# Reading an antibody interface with HmuY, edit by edit

The target was the HmuY protein from Capnocytophaga.

Target sequence: MKKMFLLAGISVTALFTFSCSKEETKKGETYLFKNTEKVEVLNVKSAKEITVSEQQPKFEGYQKYSFSKNTVVESDQWDIAFNGYTIIVNGGTSPNADKIAITGKGALYITEGTLENVTSIELEKLKNHTVNYTDWGQYDGGTHMVTPIAGKIIVIKTYEGQYVKMRIDSFYKDKGDQKSGANYKNTELGYYSFTFIKG

Starting antibody Fv: VH: QITLKESGPTLVKPTQTLTLTCTFSGFSLSTTGVYVSWIRQPPGKALEWLASINSSDGKYYNPSLKSRLTVTKDTSKNQVVLTMTNMDPVDTATYYCARFHLTRFDYWGQGTLVTVSS VL: DIQMTQSPSSLSTSVGDRVTITCRASQDVMKRVAWYQQKPGKAPKLLIYDASTLHSGVASRFSGSGSGTDFTFTISSLQPEDVATYFCQQAFFSPHTFGQGTKLEIK

Predicted starting complex, target first:
Amino acid sequence: MKKMFLLAGISVTALFTFSCSKEETKKGETYLFKNTEKVEVLNVKSAKEITVSEQQPKFEGYQKYSFSKNTVVESDQWDIAFNGYTIIVNGGTSPNADKIAITGKGALYITEGTLENVTSIELEKLKNHTVNYTDWGQYDGGTHMVTPIAGKIIVIKTYEGQYVKMRIDSFYKDKGDQKSGANYKNTELGYYSFTFIKG
Amino acid sequence: QITLKESGPTLVKPTQTLTLTCTFSGFSLSTTGVYVSWIRQPPGKALEWLASINSSDGKYYNPSLKSRLTVTKDTSKNQVVLTMTNMDPVDTATYYCARFHLTRFDYWGQGTLVTVSS
Amino acid sequence: DIQMTQSPSSLSTSVGDRVTITCRASQDVMKRVAWYQQKPGKAPKLLIYDASTLHSGVASRFSGSGSGTDFTFTISSLQPEDVATYFCQQAFFSPHTFGQGTKLEIK
Repeated sequence: MKKMFLLAGISVTALFTFSCSKEETKKGETYLFKNTEKVEVLNVKSAKEITVSEQQPKFEGYQKYSFSKNTVVESDQWDIAFNGYTIIVNGGTSPNADKIAITGKGALYITEGTLENVTSIELEKLKNHTVNYTDWGQYDGGTHMVTPIAGKIIVIKTYEGQYVKMRIDSFYKDKGDQKSGANYKNTELGYYSFTFIKG
Repeated sequence: QITLKESGPTLVKPTQTLTLTCTFSGFSLSTTGVYVSWIRQPPGKALEWLASINSSDGKYYNPSLKSRLTVTKDTSKNQVVLTMTNMDPVDTATYYCARFHLTRFDYWGQGTLVTVSS
Repeated sequence: DIQMTQSPSSLSTSVGDRVTITCRASQDVMKRVAWYQQKPGKAPKLLIYDASTLHSGVASRFSGSGSGTDFTFTISSLQPEDVATYFCQQAFFSPHTFGQGTKLEIK
């Protein structure tokens, strides 16, 4: 966009490498996504340990993930982290400072669309740091499972300052929630499958 | 207009099998998260969920009663059938069919009282 | 099974009064609680679902709140037609379970 220095006393040709109008430069500012190859990720465990006692799951320990490495990581260089039904980004204030440190400036928001048709990022919307299952999924009390809502896309600013758009495909091992007759007793909960595109 | 209506016998003898039919209209089981369910209410007591069935023939039963229950559907007739075996006087109740949507029973039939006695 | 404990078991109050009924789940059920009205000899009628969402066509004097284990149902100004038994229901755990109900009367 525009840059705009002071004009007075500046006659250097290089100064017009910038153009026009500022503090508001972030308002309405967008980033155009290159639609690179989709990456499908299967069965990322939603916590270090998952136990299910009397139909109540317990999730212990954050599972950290790096989009650039396309794997679970143990370092402080992570993009998102899972703890059961909750996904956090490496940014903002830690929801549990004793269990996970925030070491980055990541952020996220949720928008409507498909991975293909969400092509611009509204940078001013990158303010949130946590996603609960109600943001991407719908609880079905008949099966007692959470399944993805069509059209929910999570836009993420990564640890490295890159952009990712992501769709949650399942919270159940091997996408077990997609099998006929699936319910809480015949599906293994707590395994994220998702598809993402890097910008 | 969504409606559901229960039909079947109002008196059964102990050990007999109860068969109840729910005929519904104004909605389809084709929507994800929509079920036809059976719930009973003994006189003066709390409601008890029995079973649910959805469009993909997923069948879900109250664990305490699952050995006695079968739920089936006939989508061409907009009907759901509950079968409950080995009836006992403690099973005397009003039996409702209802639509369950995601987290709630949003439409109910009028109910049918089933009495189990010698 | 998840126990849903309602309080009070019965309540007698005047037209125009605010009515509050509580429901406690024996385990965390998130916001998956619904409230029903049942008049004598009639089927239950859904009033509120997901703790606070008013069902379509239900009067605005009815409301609900809560999350986790503690849930509240409120009638802001009691009307004569509100005489009924009210009960909560959780949908987070199998089997779905219902409270024993609160009988509401006018005096």

Every structure and effect on binding here was computed, so treat each as a plausible guess and not a measurement.

## The CDR3 loops and the target's glycines

We began with H:L102Q/L:F92Q. (H: and L: mark the heavy and light chains, unprefixed residues are the target's, and numbering is sequential along each chain.) H:L102 rested against Q138 and shared a backbone hydrogen bond with G141. L:F92 lay against Y139, its backbone bonded to Y139 and H144.

The design scored below the reference, our running best, which at this point was the start. It could not be placed reliably on the target. Polar amides may have replaced the hydrophobic packing poorly, though either edit could have been responsible.

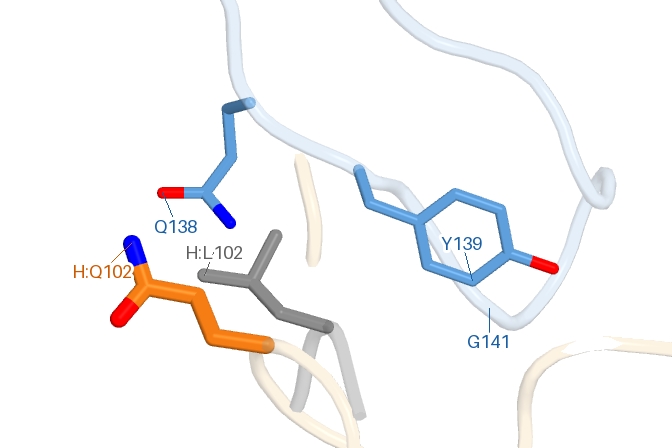
H:L102Q overlaid on the earlier pose near Q138, Y139 and G141, with the old side chain gray, the new one orange and target residues blue. Throughout, dashed lines are the polar contacts of just the one model drawn; the text follows the consensus of the predictions, so the two can differ.

Design 2 was H:F100V/L:S94A. The H:F100 ring covered G141 and G142, while L:S94 sat against H144 and Y184. The modelled interaction got weaker, and the binding orientation was uncertain. Glycines leave their backbone exposed for a flat ring to lie on, and valine was perhaps too short for that job.

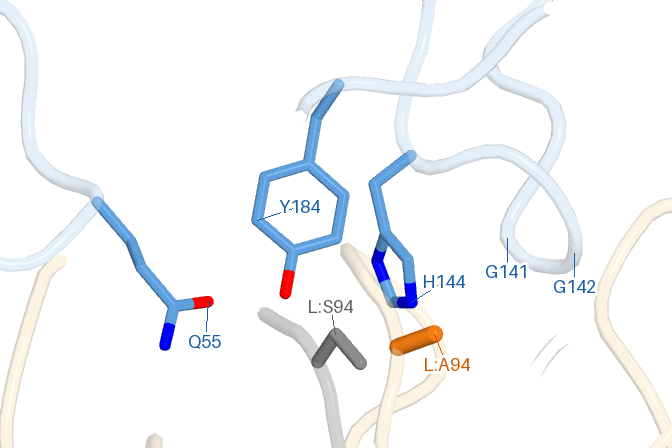
L:S94A overlaid on the earlier pose, near H144 and Y184.

What about changing that glycine-covering ring alone? Design 3, H:F100N, was computed to be unfavorable, with no dependable placement. Here a single edit was responsible, presumably because a small polar amide could not supply the ring's broad surface.

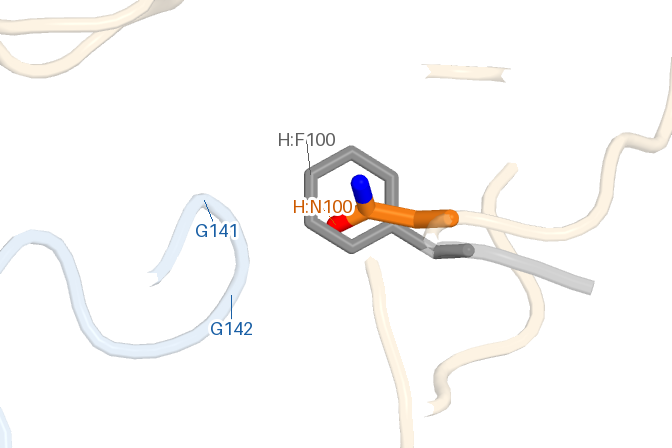
H:F100N beside G141 and G142.

## CDR-H1 and the surroundings of D140

Design 4 made the edit H:Y35V. This tyrosine hydrogen-bonded to D140 and packed against D140 and G142. The result was a poorer predicted binder whose contacts were too uncertain to read. Valine offered neither the reach nor a hydrogen-bond donor, which probably mattered opposite an aspartate.

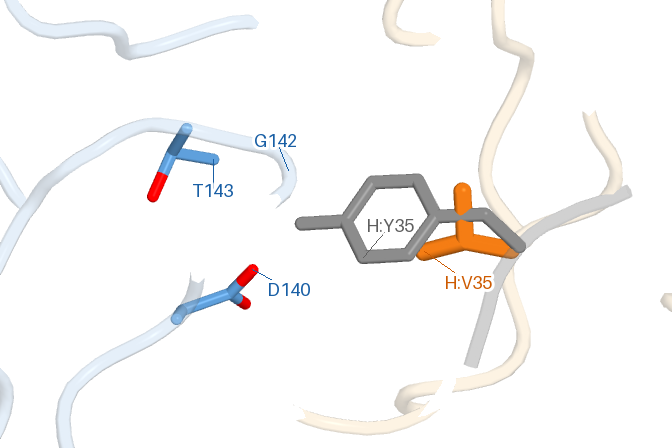
H:Y35V overlaid on the earlier pose, with D140, G142 and T143.

Design 5, H:Y35K/L:R32F, changed the same D140 partner along with a CDR-L1 arginine, which hydrogen-bonded to Y133 and leaned on Y139. The pair was predicted to be damaging, and no clear pose emerged. You might expect lysine to suit an aspartate, but a flexible chain may have been a poor substitute for a ring. This comparison alone could not separate the edits.

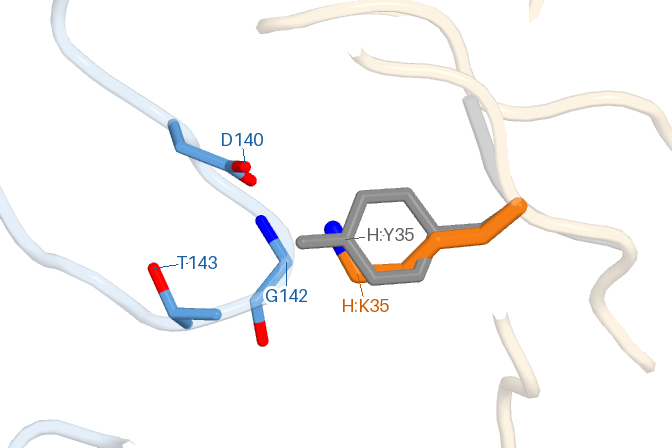
H:Y35K overlaid on the earlier pose, with D140, G142 and T143.

Design 6 was H:G33N/L:S94G. H:G33 only grazed D140, and L:S94, over in CDR-L3, contacted H144 and Y184. The design scored above the reference and replaced it, so both edits were carried forward.

H:N33 now lay against D140 and hydrogen-bonded to Q138, D140 and T147, all in target strands. The L:G94 backbone bonded to H144 and Y184. Nearby, L:F93 picked up packing with E54 and Y184, while L:H96 lost its hydrogen bond to the G141 backbone. An amide both donates and accepts hydrogen bonds, which plausibly suited this polar patch, and glycine may have let the light-chain loop settle differently. Neither edit could claim the gain alone.

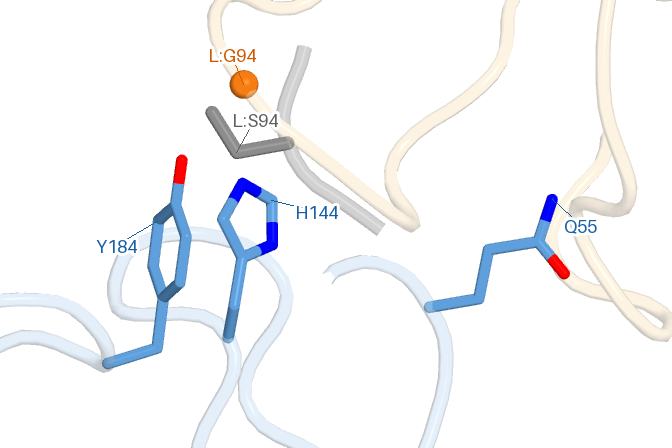
L:S94G with Q55, H144 and Y184.

From there, design 7 introduced H:N33D/L:F92L. It altered the asparagine bonded to Q138, D140 and T147, and the ring resting on Y139. The modelled interaction got much weaker, leaving no trustworthy pose. Aspartate would have removed the amide donor and put a negative charge beside D140, although losing the ring could also have contributed.

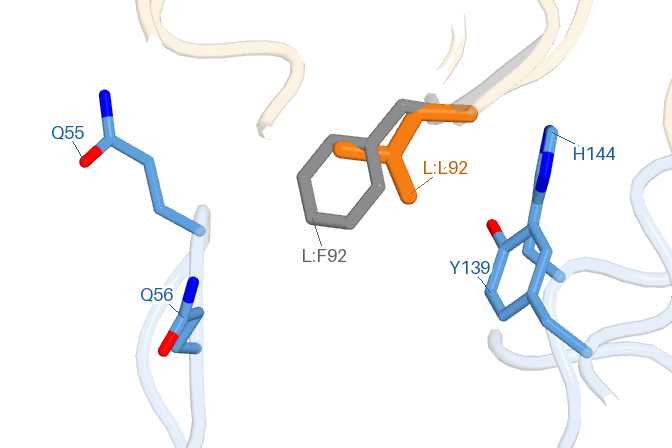
L:F92L overlaid on the earlier pose, near Y139 and H144.

## The CDR-L3 rings and heavy-chain hydrogen bonds

Design 8 was H:S56D/L:F93L. In CDR-H2, H:S56 made a backbone hydrogen bond to S180, while L:F93 touched E54 and Y184. It scored far below the reference and could not be positioned with confidence. Even a backbone contact can depend on its side chain fitting, so aspartate may have disturbed it, but the leucine was also a suspect.

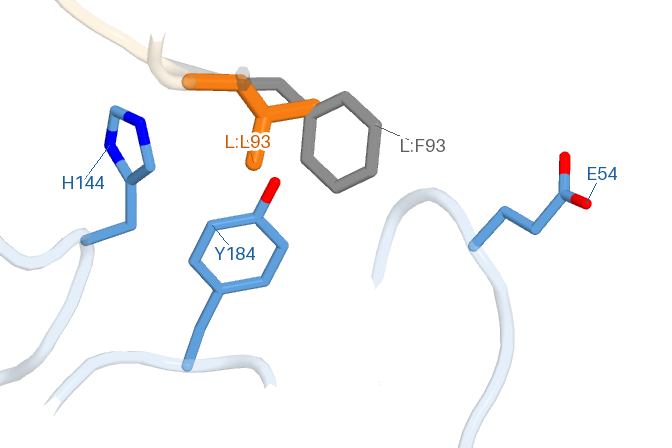
L:F93L overlaid on the earlier pose, with E54, H144 and Y184.

Design 9, H:Y35R/L:F92I, replaced the tyrosine at D140 and G142 and the phenylalanine at Y139. This was a much poorer predicted binder, again without a settled orientation. Giving up aromatic packing on both chains was a likely cost, and arginine's positive charge apparently did not make up for it.

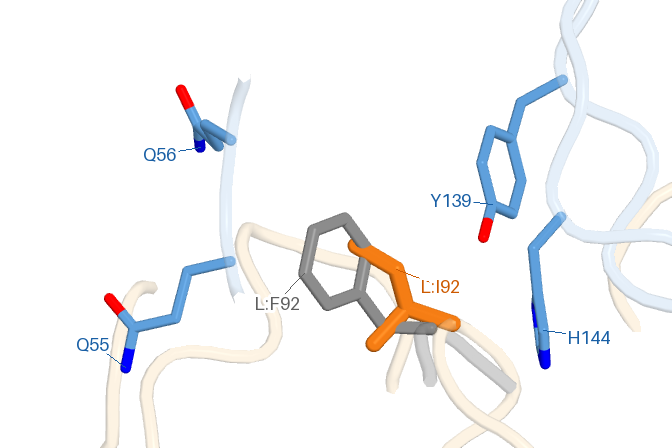
L:F92I overlaid on the earlier pose, near Y139 and H144.

Design 10, H:S56T/L:F93L, returned to the serine bonded to S180 and the ring against E54 and Y184. It was computed to be strongly unfavorable, with no reliable contacts to inspect. Threonine kept a hydroxyl but added a branch that may not have fitted. Still, designs 8 and 10 shared L:F93L, so the cause remained open.

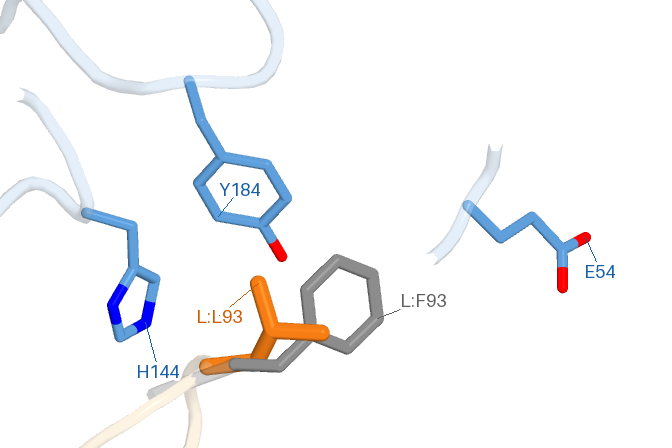
L:F93L superimposed on the earlier pose beside E54, H144 and Y184.

## Around Y139 and the adjoining loop

Design 11 took L:R32F by itself, replacing the arginine that bonded to Y133 and packed against Y139. The modelled interaction got stronger, and this design became the reference.

L:F32 kept the Y139 contact and gave up the hydrogen bond. A rigid hydrophobic ring seemingly suited that tyrosine better than a flexible charged chain did. Looking back, H:Y35K became the likelier problem in design 5, although the background had changed since then.

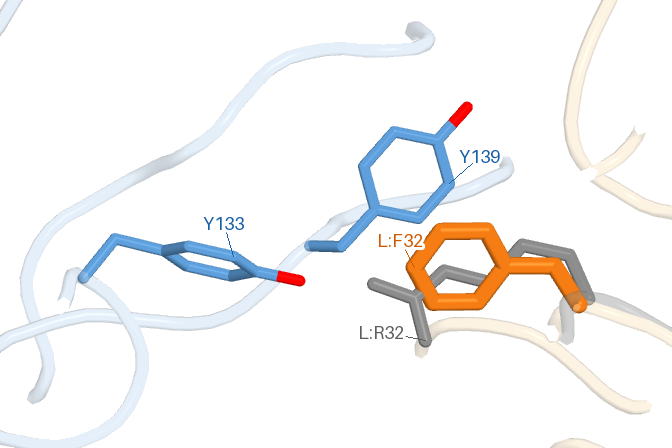
L:R32F with Y133 and Y139.

Design 12, H:F100Y, added a hydroxyl to the ring over G141 and G142. The edit was predicted to be tolerated, scoring about level, and the reference stayed. H:Y100 packed against G141 alone. Elsewhere, H:Y35 gained a bond to the T143 backbone, L:F93 reached H144, and H:Y60 lost its packing with G181. Set beside valine and asparagine, tyrosine suggested that the ring was what counted here.

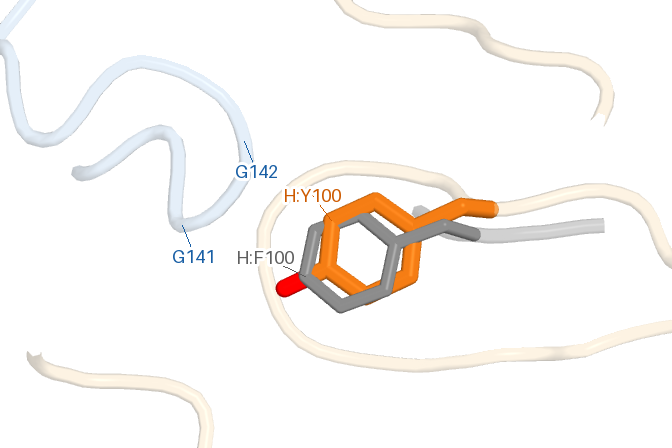
H:F100Y beside G141 and G142.

Design 13 was H:Y35F/H:Y60W. H:Y35 supplied its hydrogen bond to D140, while H:Y60, in CDR-H2, lay against T143 and G181 and bonded to the A182 backbone. The pair was predicted to be severely damaging.

H:F35 still packed against D140 and G142, but without the hydrogen bond, and H:W60 merely brushed G142 and N183. So keeping both positions aromatic was not enough. The missing hydroxyls, tryptophan's bulk, or both could have explained the drop.

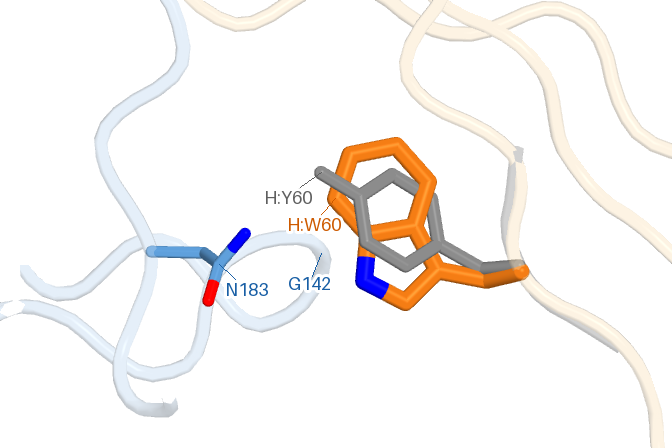
H:Y60W near G142 and N183, with the old binder overlaid on the new pose.

Design 14, H:Y35H/L:F93L, changed the D140 partner again, together with the ring that now rested on Y184. It scored about the same as the reference, which was kept.

H:H35 preserved both the D140 hydrogen bond and the packing, and L:L93 contacted H144 and Y184. H:S56 and L:H96 gained bonds to the G141 backbone, and L:F92 gained packing with H144. In exchange, H:Y60 lost its packing with T143 and G181, and L:G94 its bond to H144. Histidine probably served because it, too, was a ring able to hydrogen-bond. Leucine's acceptability here also pointed toward the H:S56 edits in designs 8 and 10, without isolating them.

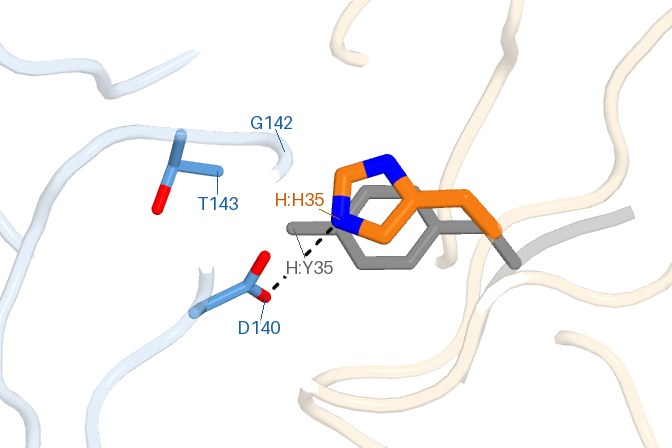
H:Y35H with D140, G142 and T143.

Design 15 was L:H96E, at a CDR-L3 histidine that only skimmed G141 and G142. It was a poorer predicted binder. Glutamate made similarly faint contact with both glycines and with H144, so the contacts did not explain the loss. A negative charge in the neighborhood of D140 was one possibility.

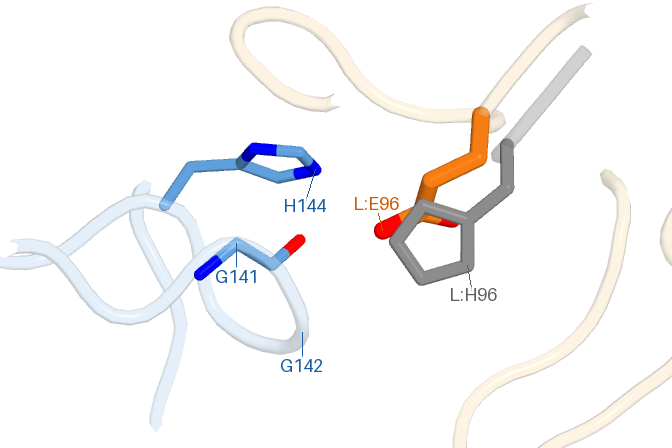
L:H96E with G141, G142 and H144.

## The whole interface

The best overall was design 11, carrying H:G33N/L:R32F/L:S94G. It scored far above the start, and its interface was predicted with moderate confidence.

Final sequence: VH: QITLKESGPTLVKPTQTLTLTCTFSGFSLSTTNVYVSWIRQPPGKALEWLASINSSDGKYYNPSLKSRLTVTKDTSKNQVVLTMTNMDPVDTATYYCARFHLTRFDYWGQGTLVTVSS VL: DIQMTQSPSSLSTSVGDRVTITCRASQDVMKFVAWYQQKPGKAPKLLIYDASTLHSGVASRFSGSGSGTDFTFTISSLQPEDVATYFCQQAFFGPHTFGQGTKLEIK

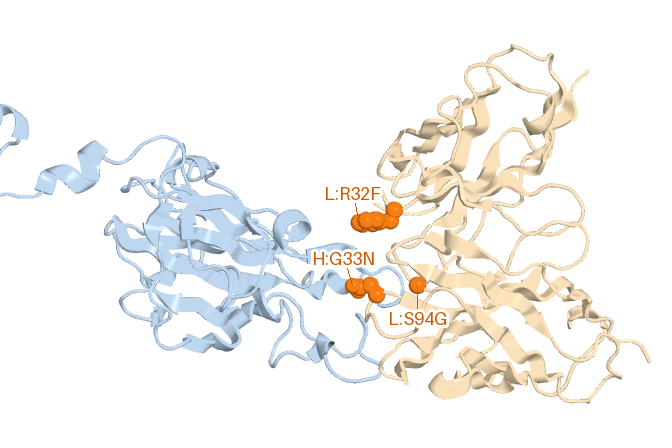
The final complex, with the target pale blue, the binder pale orange and side chains that differ from the start as orange spheres.

So what did HmuY want from a binder? The predictions favored hydrogen-bonding side chains around D140: asparagine at H:33, and a polar ring, tyrosine or histidine, at H:35. They favored an aromatic ring at H:100 over the target's glycines and phenylalanine at L:32 against Y139. With less certainty, because their edits came in pairs, they supported keeping H:L102 against Q138, L:F92 against Y139, a small serine at H:56, tyrosine at H:60 and glycine at L:94 beside H144. L:93 seemed able to take either phenylalanine or leucine against Y184.

The predictions argued against giving up the rings at H:35 and H:100, and against exchanging both H:Y35 and H:Y60 for aromatics without hydroxyls. Every design that added an acidic side chain, at H:33, H:56 or L:96, also scored lower, though only the last tested such an edit alone.